Scientist: The target is a viral nucleoside diphosphate kinase: MNQRTFALVKSGAVSRGSVPRILDIIRAGGLEIVREEAVVPLSLDVAKQLYCGKEDMPYWTILMVSVTGSSGVYAMVLEGPDAVKKWRAMMGASKCDGSPTWRDTIRGRFGGPGEADNAVHGSDSPEAAEREIELFFPCVKH

The starting nanobody, numbered sequentially rather than by an antibody scheme, is: QVQLQESGGGLVQAGGSLRLSCAASGSNFIPLFMGWYRQAPGKQREFVAISINEETFYAGSVKGRFTISRDNAKNTVYLQMNSLEPEDTAVYYCNVTIRGDIYWGQGTQVTVSA

Predicted structure:
Amino acid sequence: MNQRTFALVKSGAVSRGSVPRILDIIRAGGLEIVREEAVVPLSLDVAKQLYCGKEDMPYWTILMVSVTGSSGVYAMVLEGPDAVKKWRAMMGASKCDGSPTWRDTIRGRFGGPGEADNAVHGSDSPEAAEREIELFFPCVKH
Amino acid sequence: QVQLQESGGGLVQAGGSLRLSCAASGSNFIPLFMGWYRQAPGKQREFVAISINEETFYAGSVKGRFTISRDNAKNTVYLQMNSLEPEDTAVYYCNVTIRGDIYWGQGTQVTVSA
């Protein structure tokens, strides 16, 4: 079954020119990029909606900084079997988890040294994917 | 540099099994992705199965019949193909990602006769 998920390259990775290589890795993982758009810059209002419900978390400021840099973000809709779970597996853990493969995950390869600079975002459920897709690509048929 | 060697292809009757192997040489790093794609005559290359770290993912058409596994000590990925159907006939390509670089094998032919 083909599933859709929302994916975002965050400001740090965009500023370092990492988008083309990240797209190549997405395709190598068997996901199709069915929508894509550079958003330069991502407004604070949209960033708050992306992370709706996390306003009280201690990492809230880190989330806002991660996506509001002047280089903008690269928004995508990915499609493929189990796309939500697959994209999250490709992304890897937010921080080094000691695993031998973390350095080769997208976050491990393309993230920066700061806490806010973990390269990419992905929807954590099919329901979140639907909401986040609509936020960035309104009027996309289901 | 990194080289991929697929093996295990061949001719088999419908309902039969084959096991493909792909060994990556020329690198000491553990690949992020190790997977399999296939291309039937006149069709685009399509995803079959992939191992991302310890997670596995399958195309719907092969789920339940094919099993991907990997041996990180040998940088080798395997595809166990059971209950083969004529529609599985294709050239099967190994694919790996090492340190952000993407590598493809030469392909191995799998032919499933009715």
């Amino acid at each position: 079954m083909n599933q859709r998920t929302f994916a975002l390259v965050k400001s740090g990775a965009v500023s370092r020119g990492s988008v083309p290589r990240i797209l190549d890795i997405i395709r190598a993982g068997g996901l199709e990029i069915v929508r894509e758009e550079a958003v330069v810059p991502l407004s604070l209002d949209v960033a708050k909606q992306l992370y709706c419900g996390k306003e009280d978390m201690p990492y809230w400021t880190i989330l806002m900084v991660s996506v509001t840099g002047s280089s903008g973000v690269y928004a995508m809709v990915l499609e493929g079997p189990d796309a939500v779970k697959k994209w999250r597996a490709m992304m890897g853990a937010s921080k080094c988890d000691g695993s031998p493969t973390w350095r080769d995950t997208i976050r491990g390869r393309f993230g920066g040294p700061g806490e806010a600079d973990n390269a990419v975002h992905g929807s954590d459920s099919p329901e979140a994917a639907e909401r986040e897709i609509e936020l960035f690509f309104p009027c996309v048929k289901h | 540099q990194v080289q991929l060697q697929e093996s295990g292809g061949g001719l088999v009757q419908a309902g039969g099994s084959l096991r493909l192997s792909c060994a990556a040489s020329g690198s000491n790093f553990i690949p992020l992705f190790m997977g399999w794609y296939r291309q039937a005559p006149g069709k685009q290359r399509e995803f079959v199965a992939i191992s991302i770290n310890e997670e596995t993912f399958y195309a719907g058409s092969v789920k339940g019949r094919f099993t991907i596994s990997r041996d990180n000590a040998k940088n080798t990925v395997y595809l166990q193909m059971n209950s083969l159907e004529p529609e599985d006939t294709a050239v099967y390509y190994c694919n790996v990602t090492i340190r952000g670089d993407i590598y493809w094998g030469q392909g191995t032919q799998v032919t499933v006769s009715a």

How does it sit?

Colleague: CDR1 reaches the target loop around T101, CDR2 covers the helix bearing target K85 and A89, and CDR3 lies along target R21 to A28. Framework Y37 hydrogen-bonds to the target backbone at A28 and G30. All structures and binding changes here are computed, not measured.

Scientist: What about L32F with F57M?

Colleague: L32 touches target D104 and T105, while F57 rests against target D82, K85, K86 and A89. The candidate is predicted to bind far worse. It has no reliable pose, so contacts cannot explain why.

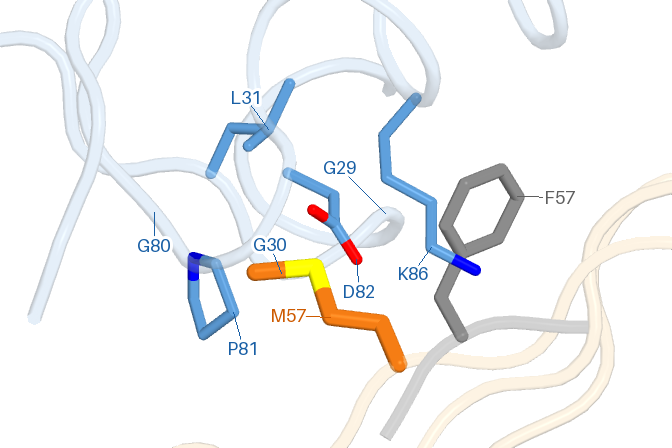
F57M near target P81, D82 and K86, with the old side chain gray, the new orange and target residues blue. In every panel, a dashed line is a polar contact in that particular model; the text goes by what most predictions agree on, which may be fewer bonds.

Scientist: And L32I with F57N?

Colleague: The same contacts are at stake, and this is a far poorer predicted binder. Its placement is uncertain, but small, polar asparagine may be unable to replace the ring's broad packing.

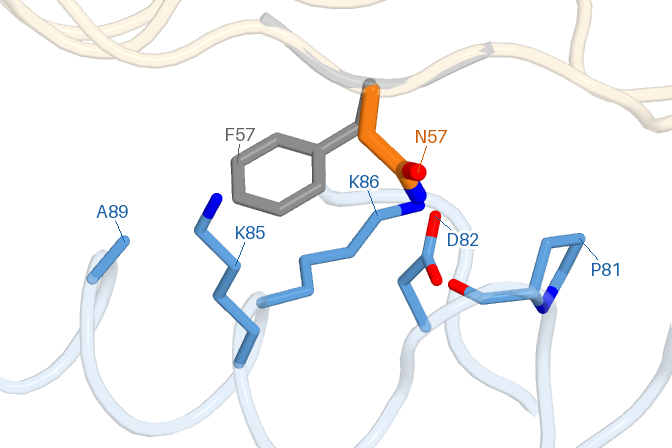
F57N overlaid on the reference pose, beside target D82, K85, K86 and A89.

Scientist: F57E, Y58V and T97F?

Colleague: Besides F57's contacts, Y58 grazes target P81, and T97 grazes target I25 and A28. The set is computed to be highly unfavorable, with no dependable pose. The target's nearby lysines may favor a ring against their hydrocarbon stems over an opposite charge.

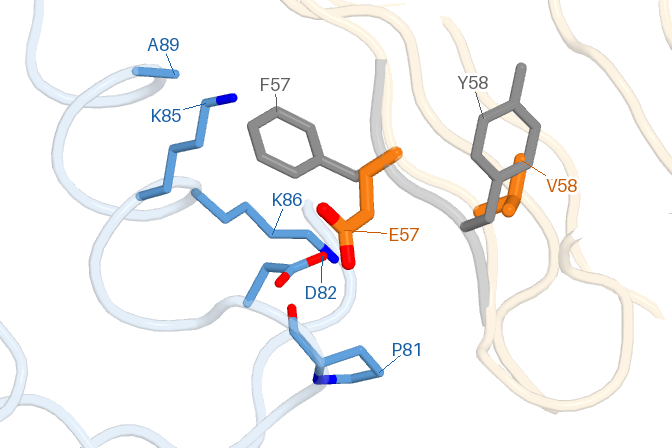
F57E and Y58V overlaid on the reference pose, near target P81, K85 and K86.

Scientist: How do I50Y, F57Y and Y58F fare?

Colleague: I50 sits against target G29, with F57 and Y58 placed as before. Predicted binding is far worse, and the pose is unresolved. Keeping position 57 aromatic is not enough in this combination.

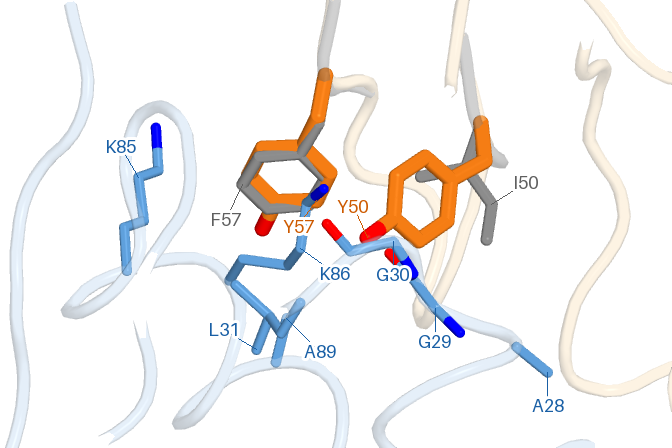
F57Y and I50Y overlaid on the reference pose, near target G29, K85 and K86.

Scientist: L32F, N53A and I98V?

Colleague: L32 meets target D104 and T105, N53 hydrogen-bonds to target T101, and I98 has no lasting contact. This is a better predicted binder and becomes the reference for further mutations. F32 adds target M90 and T101 to leucine's contacts, while A53 only brushes T101. The wider ring may repay the lost hydrogen bond, though no mutation is isolated.

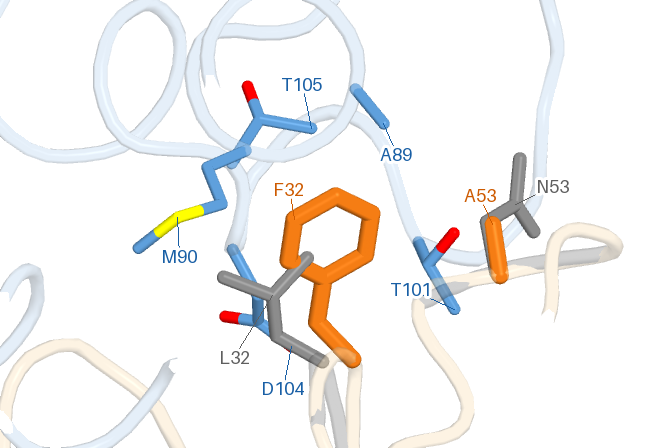
L32F and N53A with target M90, T101, D104 and T105.

Scientist: What of I50Q with A53Y?

Colleague: I50 leans on target G29, and A53 skims target T101. The candidate is predicted to bind far worse than the new reference. Without a trustworthy pose, unwelcome polarity at 50 or bulk at 53 is only a guess.

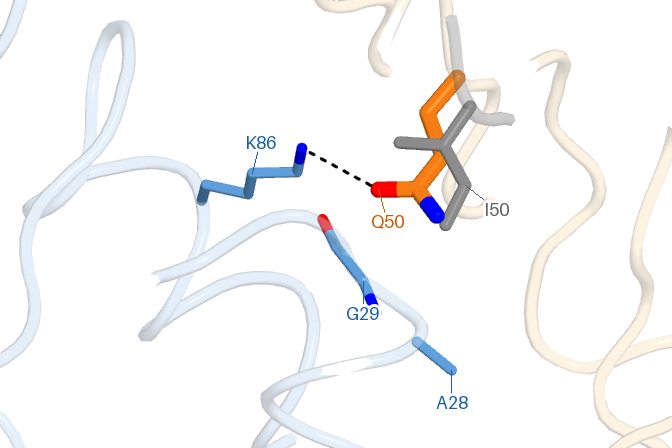
I50Q beside target A28, G29 and K86.

Scientist: F57L, T97R and G100D?

Colleague: F57 covers the patch around target K86, T97 grazes target I25 and A28, and G100's backbone hydrogen-bonds to target R21. The combination is computed to be strongly unfavorable and cannot be placed reliably. Losing the ring or putting charge near nonpolar target I25 could contribute.

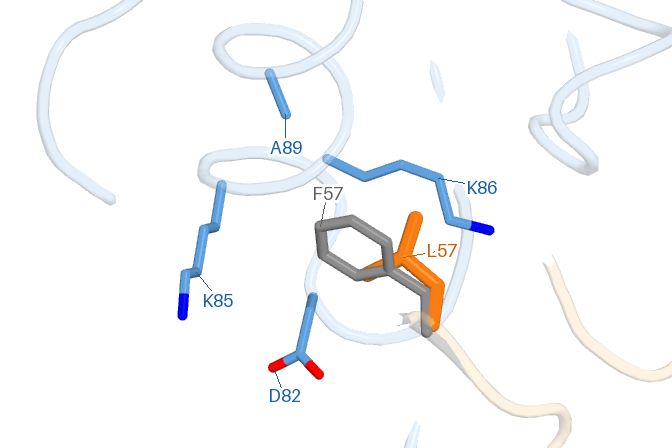
F57L overlaid on the reference pose, against target D82, K85, K86 and A89.

Scientist: And F33Y, R99L and I102Q?

Colleague: F33 contacts target I25 and M90, R99's backbone bonds to target R109, and I102 lies on target D24, I25 and A28. This is a much poorer predicted binder, with no settled pose. Making two nonpolar contacts more polar may be costly.

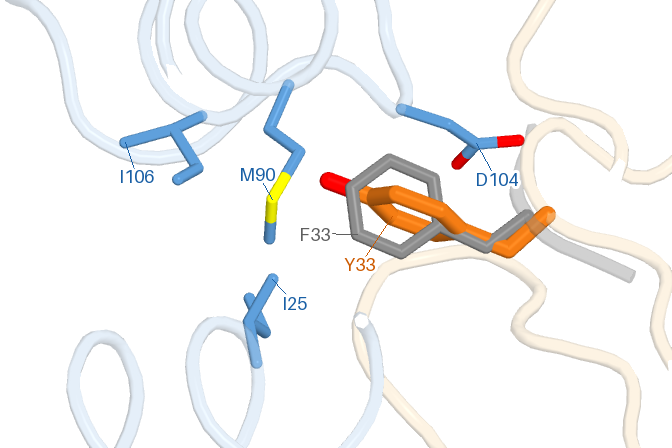
F33Y among target I25, M90, D104 and I106.

Scientist: What about E55D with T97L?

Colleague: E55 forms a salt bridge with target K85, and T97 scarcely reaches target I25 and A28. The candidate is predicted to bind far better and becomes the reference. L97 nestles against target I25, while the shorter D55 loses the bridge and just grazes target A89. F47 gains target K86, G100's backbone bonds to target D104, and F33 leaves target I25 and M90. Leucine's nonpolar packing plausibly helps, but the two mutations share the credit.

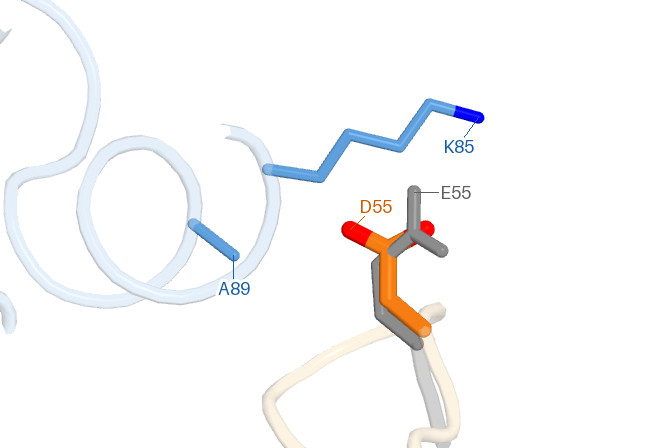
E55D beside target K85 and A89.

Scientist: F32Y with I102L?

Colleague: F32 touches target M90, T101, D104 and T105, and I102 touches target D24, I25 and A28. The pair is computed to be highly unfavorable. L102 keeps those partners, while Y32 loses target T101 and hydrogen-bonds to the backbone of target A89. Framework packing against target G30 and K86 also diminishes, so accommodating the hydroxyl may shift the binder.

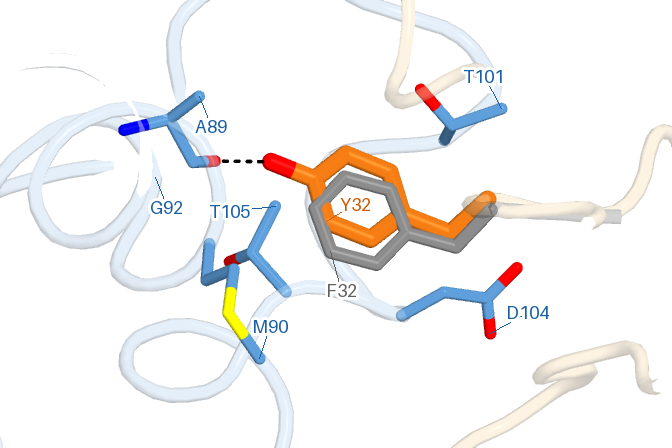
F32Y with target A89, M90, T101 and D104.

Scientist: F32L with A53N?

Colleague: F32 spans target M90 and the T101 loop, which A53 brushes. Predicted binding is about unchanged, and the reference stays. L32 gives up target M90 while N53 regains its hydrogen bond to target T101, perhaps an even trade in this background.

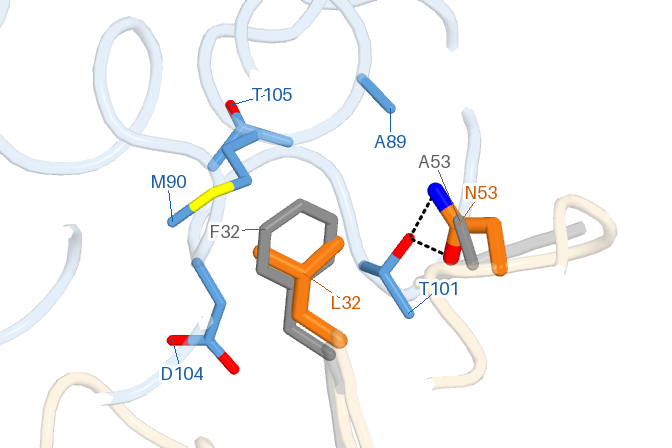
F32L and A53N near target M90, T101 and T105.

Scientist: How about I30L, I50Y and Y58S?

Colleague: I30 rests on target P100 and T101, I50 meets target G29, and Y58 skims target P81. This is a far poorer predicted binder, of uncertain pose. Both candidates with Y50 fare badly, hinting at crowding there.

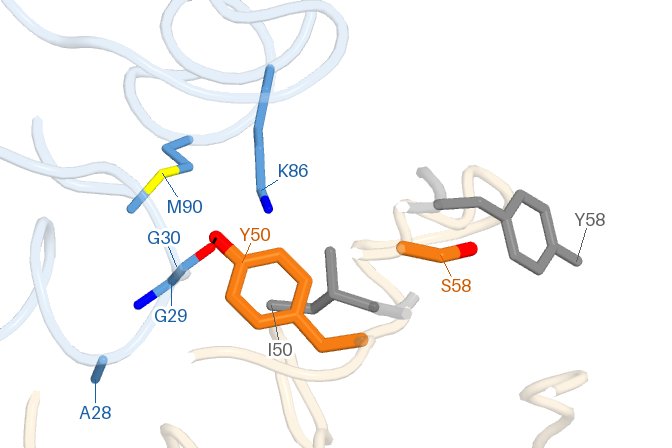
I50Y and Y58S with target G29, K86 and M90.

Scientist: I50F with G100A?

Colleague: I50 touches target G29, and G100's backbone bonds to target D104. The candidate is predicted to bind worse. F50 adds target K86 and M90, A100 meets target R109, and D55 bridges to target K85. However, the backbone bonds from 100 to target D104 and from R99 to target R109 disappear, which may outweigh those gains.

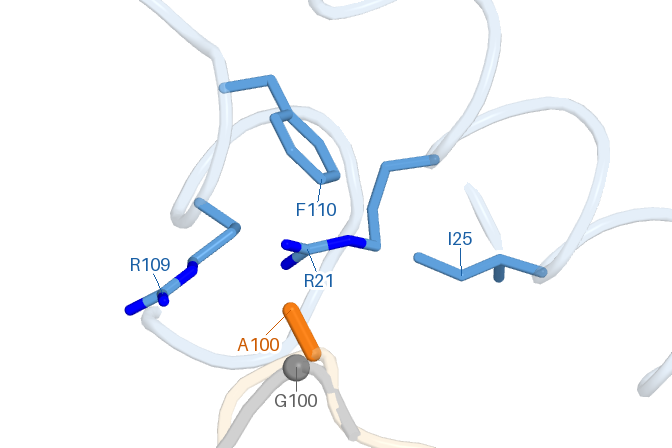
G100A near target R21, I25, R109 and F110.

Scientist: And F32L with I102Y?

Colleague: F32 covers target M90 and the T101 loop, and I102 covers target D24, I25 and A28. Predicted binding is far worse. L32 loses target M90, Y102 keeps only target A28, and framework packing at target G30 and K86 goes. Since F32L is tolerated alongside A53N, the bulky tyrosine is the likelier cause.

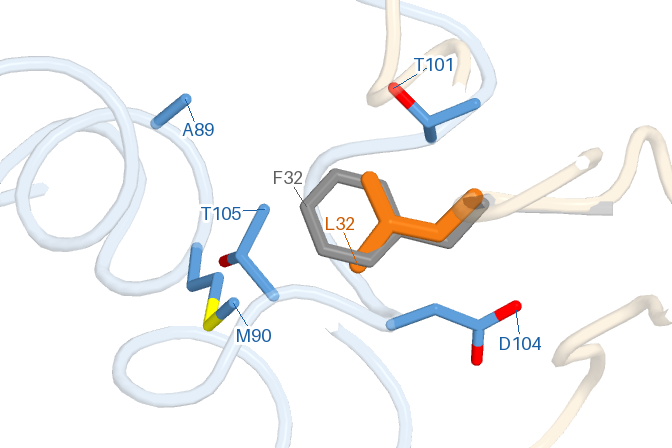
F32L beside target M90, T101, D104 and T105.

Scientist: I30Y with G100T?

Colleague: I30 contacts target P100 and T101, and G100's backbone bonds to target D104. The pair is computed to be strongly unfavorable. Y30 retains only target T101. T100 bonds to target R21 instead and presses against it, R109 and F110. As with alanine, a side chain here may disturb a loop shape that glycine allows.

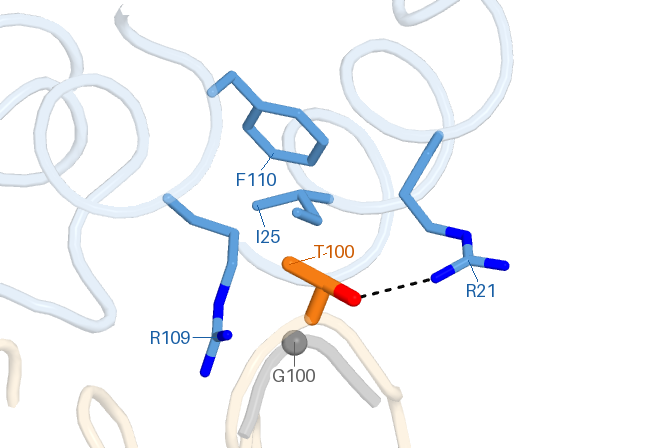
G100T among target R21, I25, R109 and F110.

Scientist: What of I50L, N95D and I102S?

Colleague: I50 meets target G29, N95 hydrogen-bonds to the backbone of target A28, and I102 lies over target D24, I25 and A28. This is a far poorer predicted binder, lacking a reliable pose. Aspartate cannot donate a hydrogen bond as asparagine does, and serine offers little nonpolar surface, so either could matter.

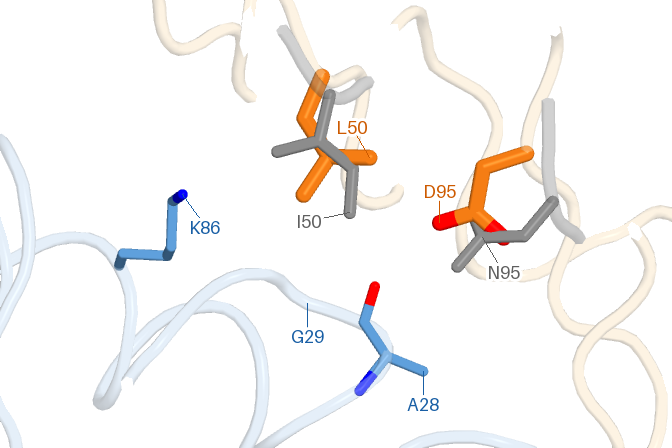
I50L and N95D near target A28, G29 and K86.

Scientist: I30P, A59Y and L97T?

Colleague: I30 sits on target P100 and T101, A59 grazes target P81, and L97 contacts target I25. The candidate is predicted to bind far worse, with no clear placement. That fits a role for L97, though proline could also distort CDR1.

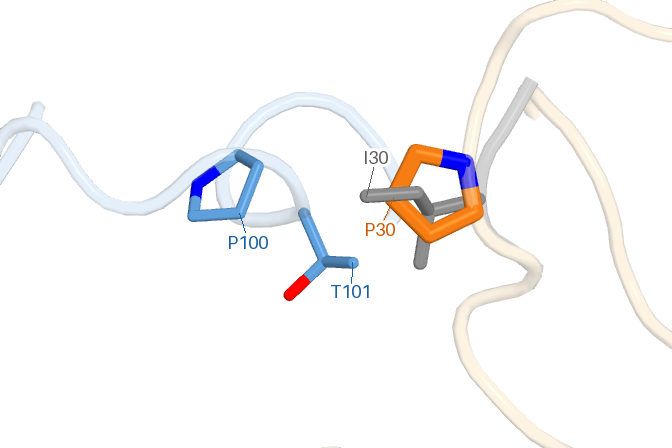
I30P beside target P100 and T101.

Scientist: Which design is best overall?

Colleague: The reference carrying L32F, N53A, E55D, T97L and I98V, a far better predicted binder than the start, with a confidently modelled interface: QVQLQESGGGLVQAGGSLRLSCAASGSNFIPFFMGWYRQAPGKQREFVAISIAEDTFYAGSVKGRFTISRDNAKNTVYLQMNSLEPEDTAVYYCNVLVRGDIYWGQGTQVTVSA

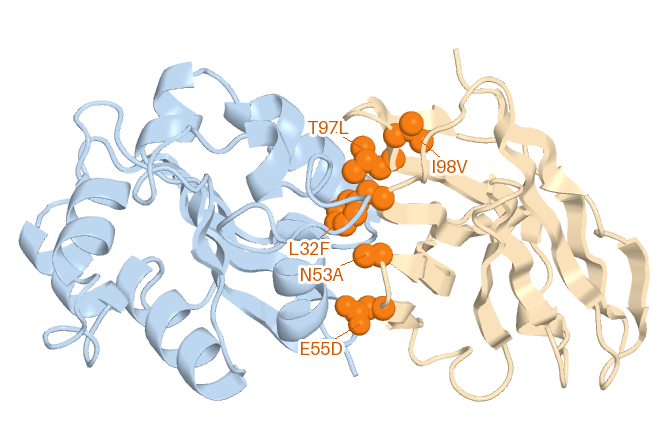
The whole final complex, with the target pale blue, the binder pale orange and side chains that differ from the start as orange spheres.

Scientist: So what does this target want from a binder?

Colleague: The predictions favor nonpolar packing held in place by backbone hydrogen bonds, though mutations come in groups and individual preferences are inferred. Aliphatic L97 and I102 suit the helix around target I25, I50 suits target G29, and I30 suits target P100 and T101. F57 spreads across target K85, K86 and A89, with F47 and I52 packing nearby. Position 32 accepts phenylalanine paired with A53 or leucine paired with N53.

Among polar contacts, the favored design keeps Y37 and N95 bonded to the target backbone, the R99 and G100 backbone against target D104 and R109, and D101 paired with target R21. A salt bridge to target K85 appears dispensable. The predictions argue against replacing F57, putting rings or polar groups at 50 or 102, adding a hydroxyl to F32 or F33, and giving G100 a side chain, even where that adds contacts.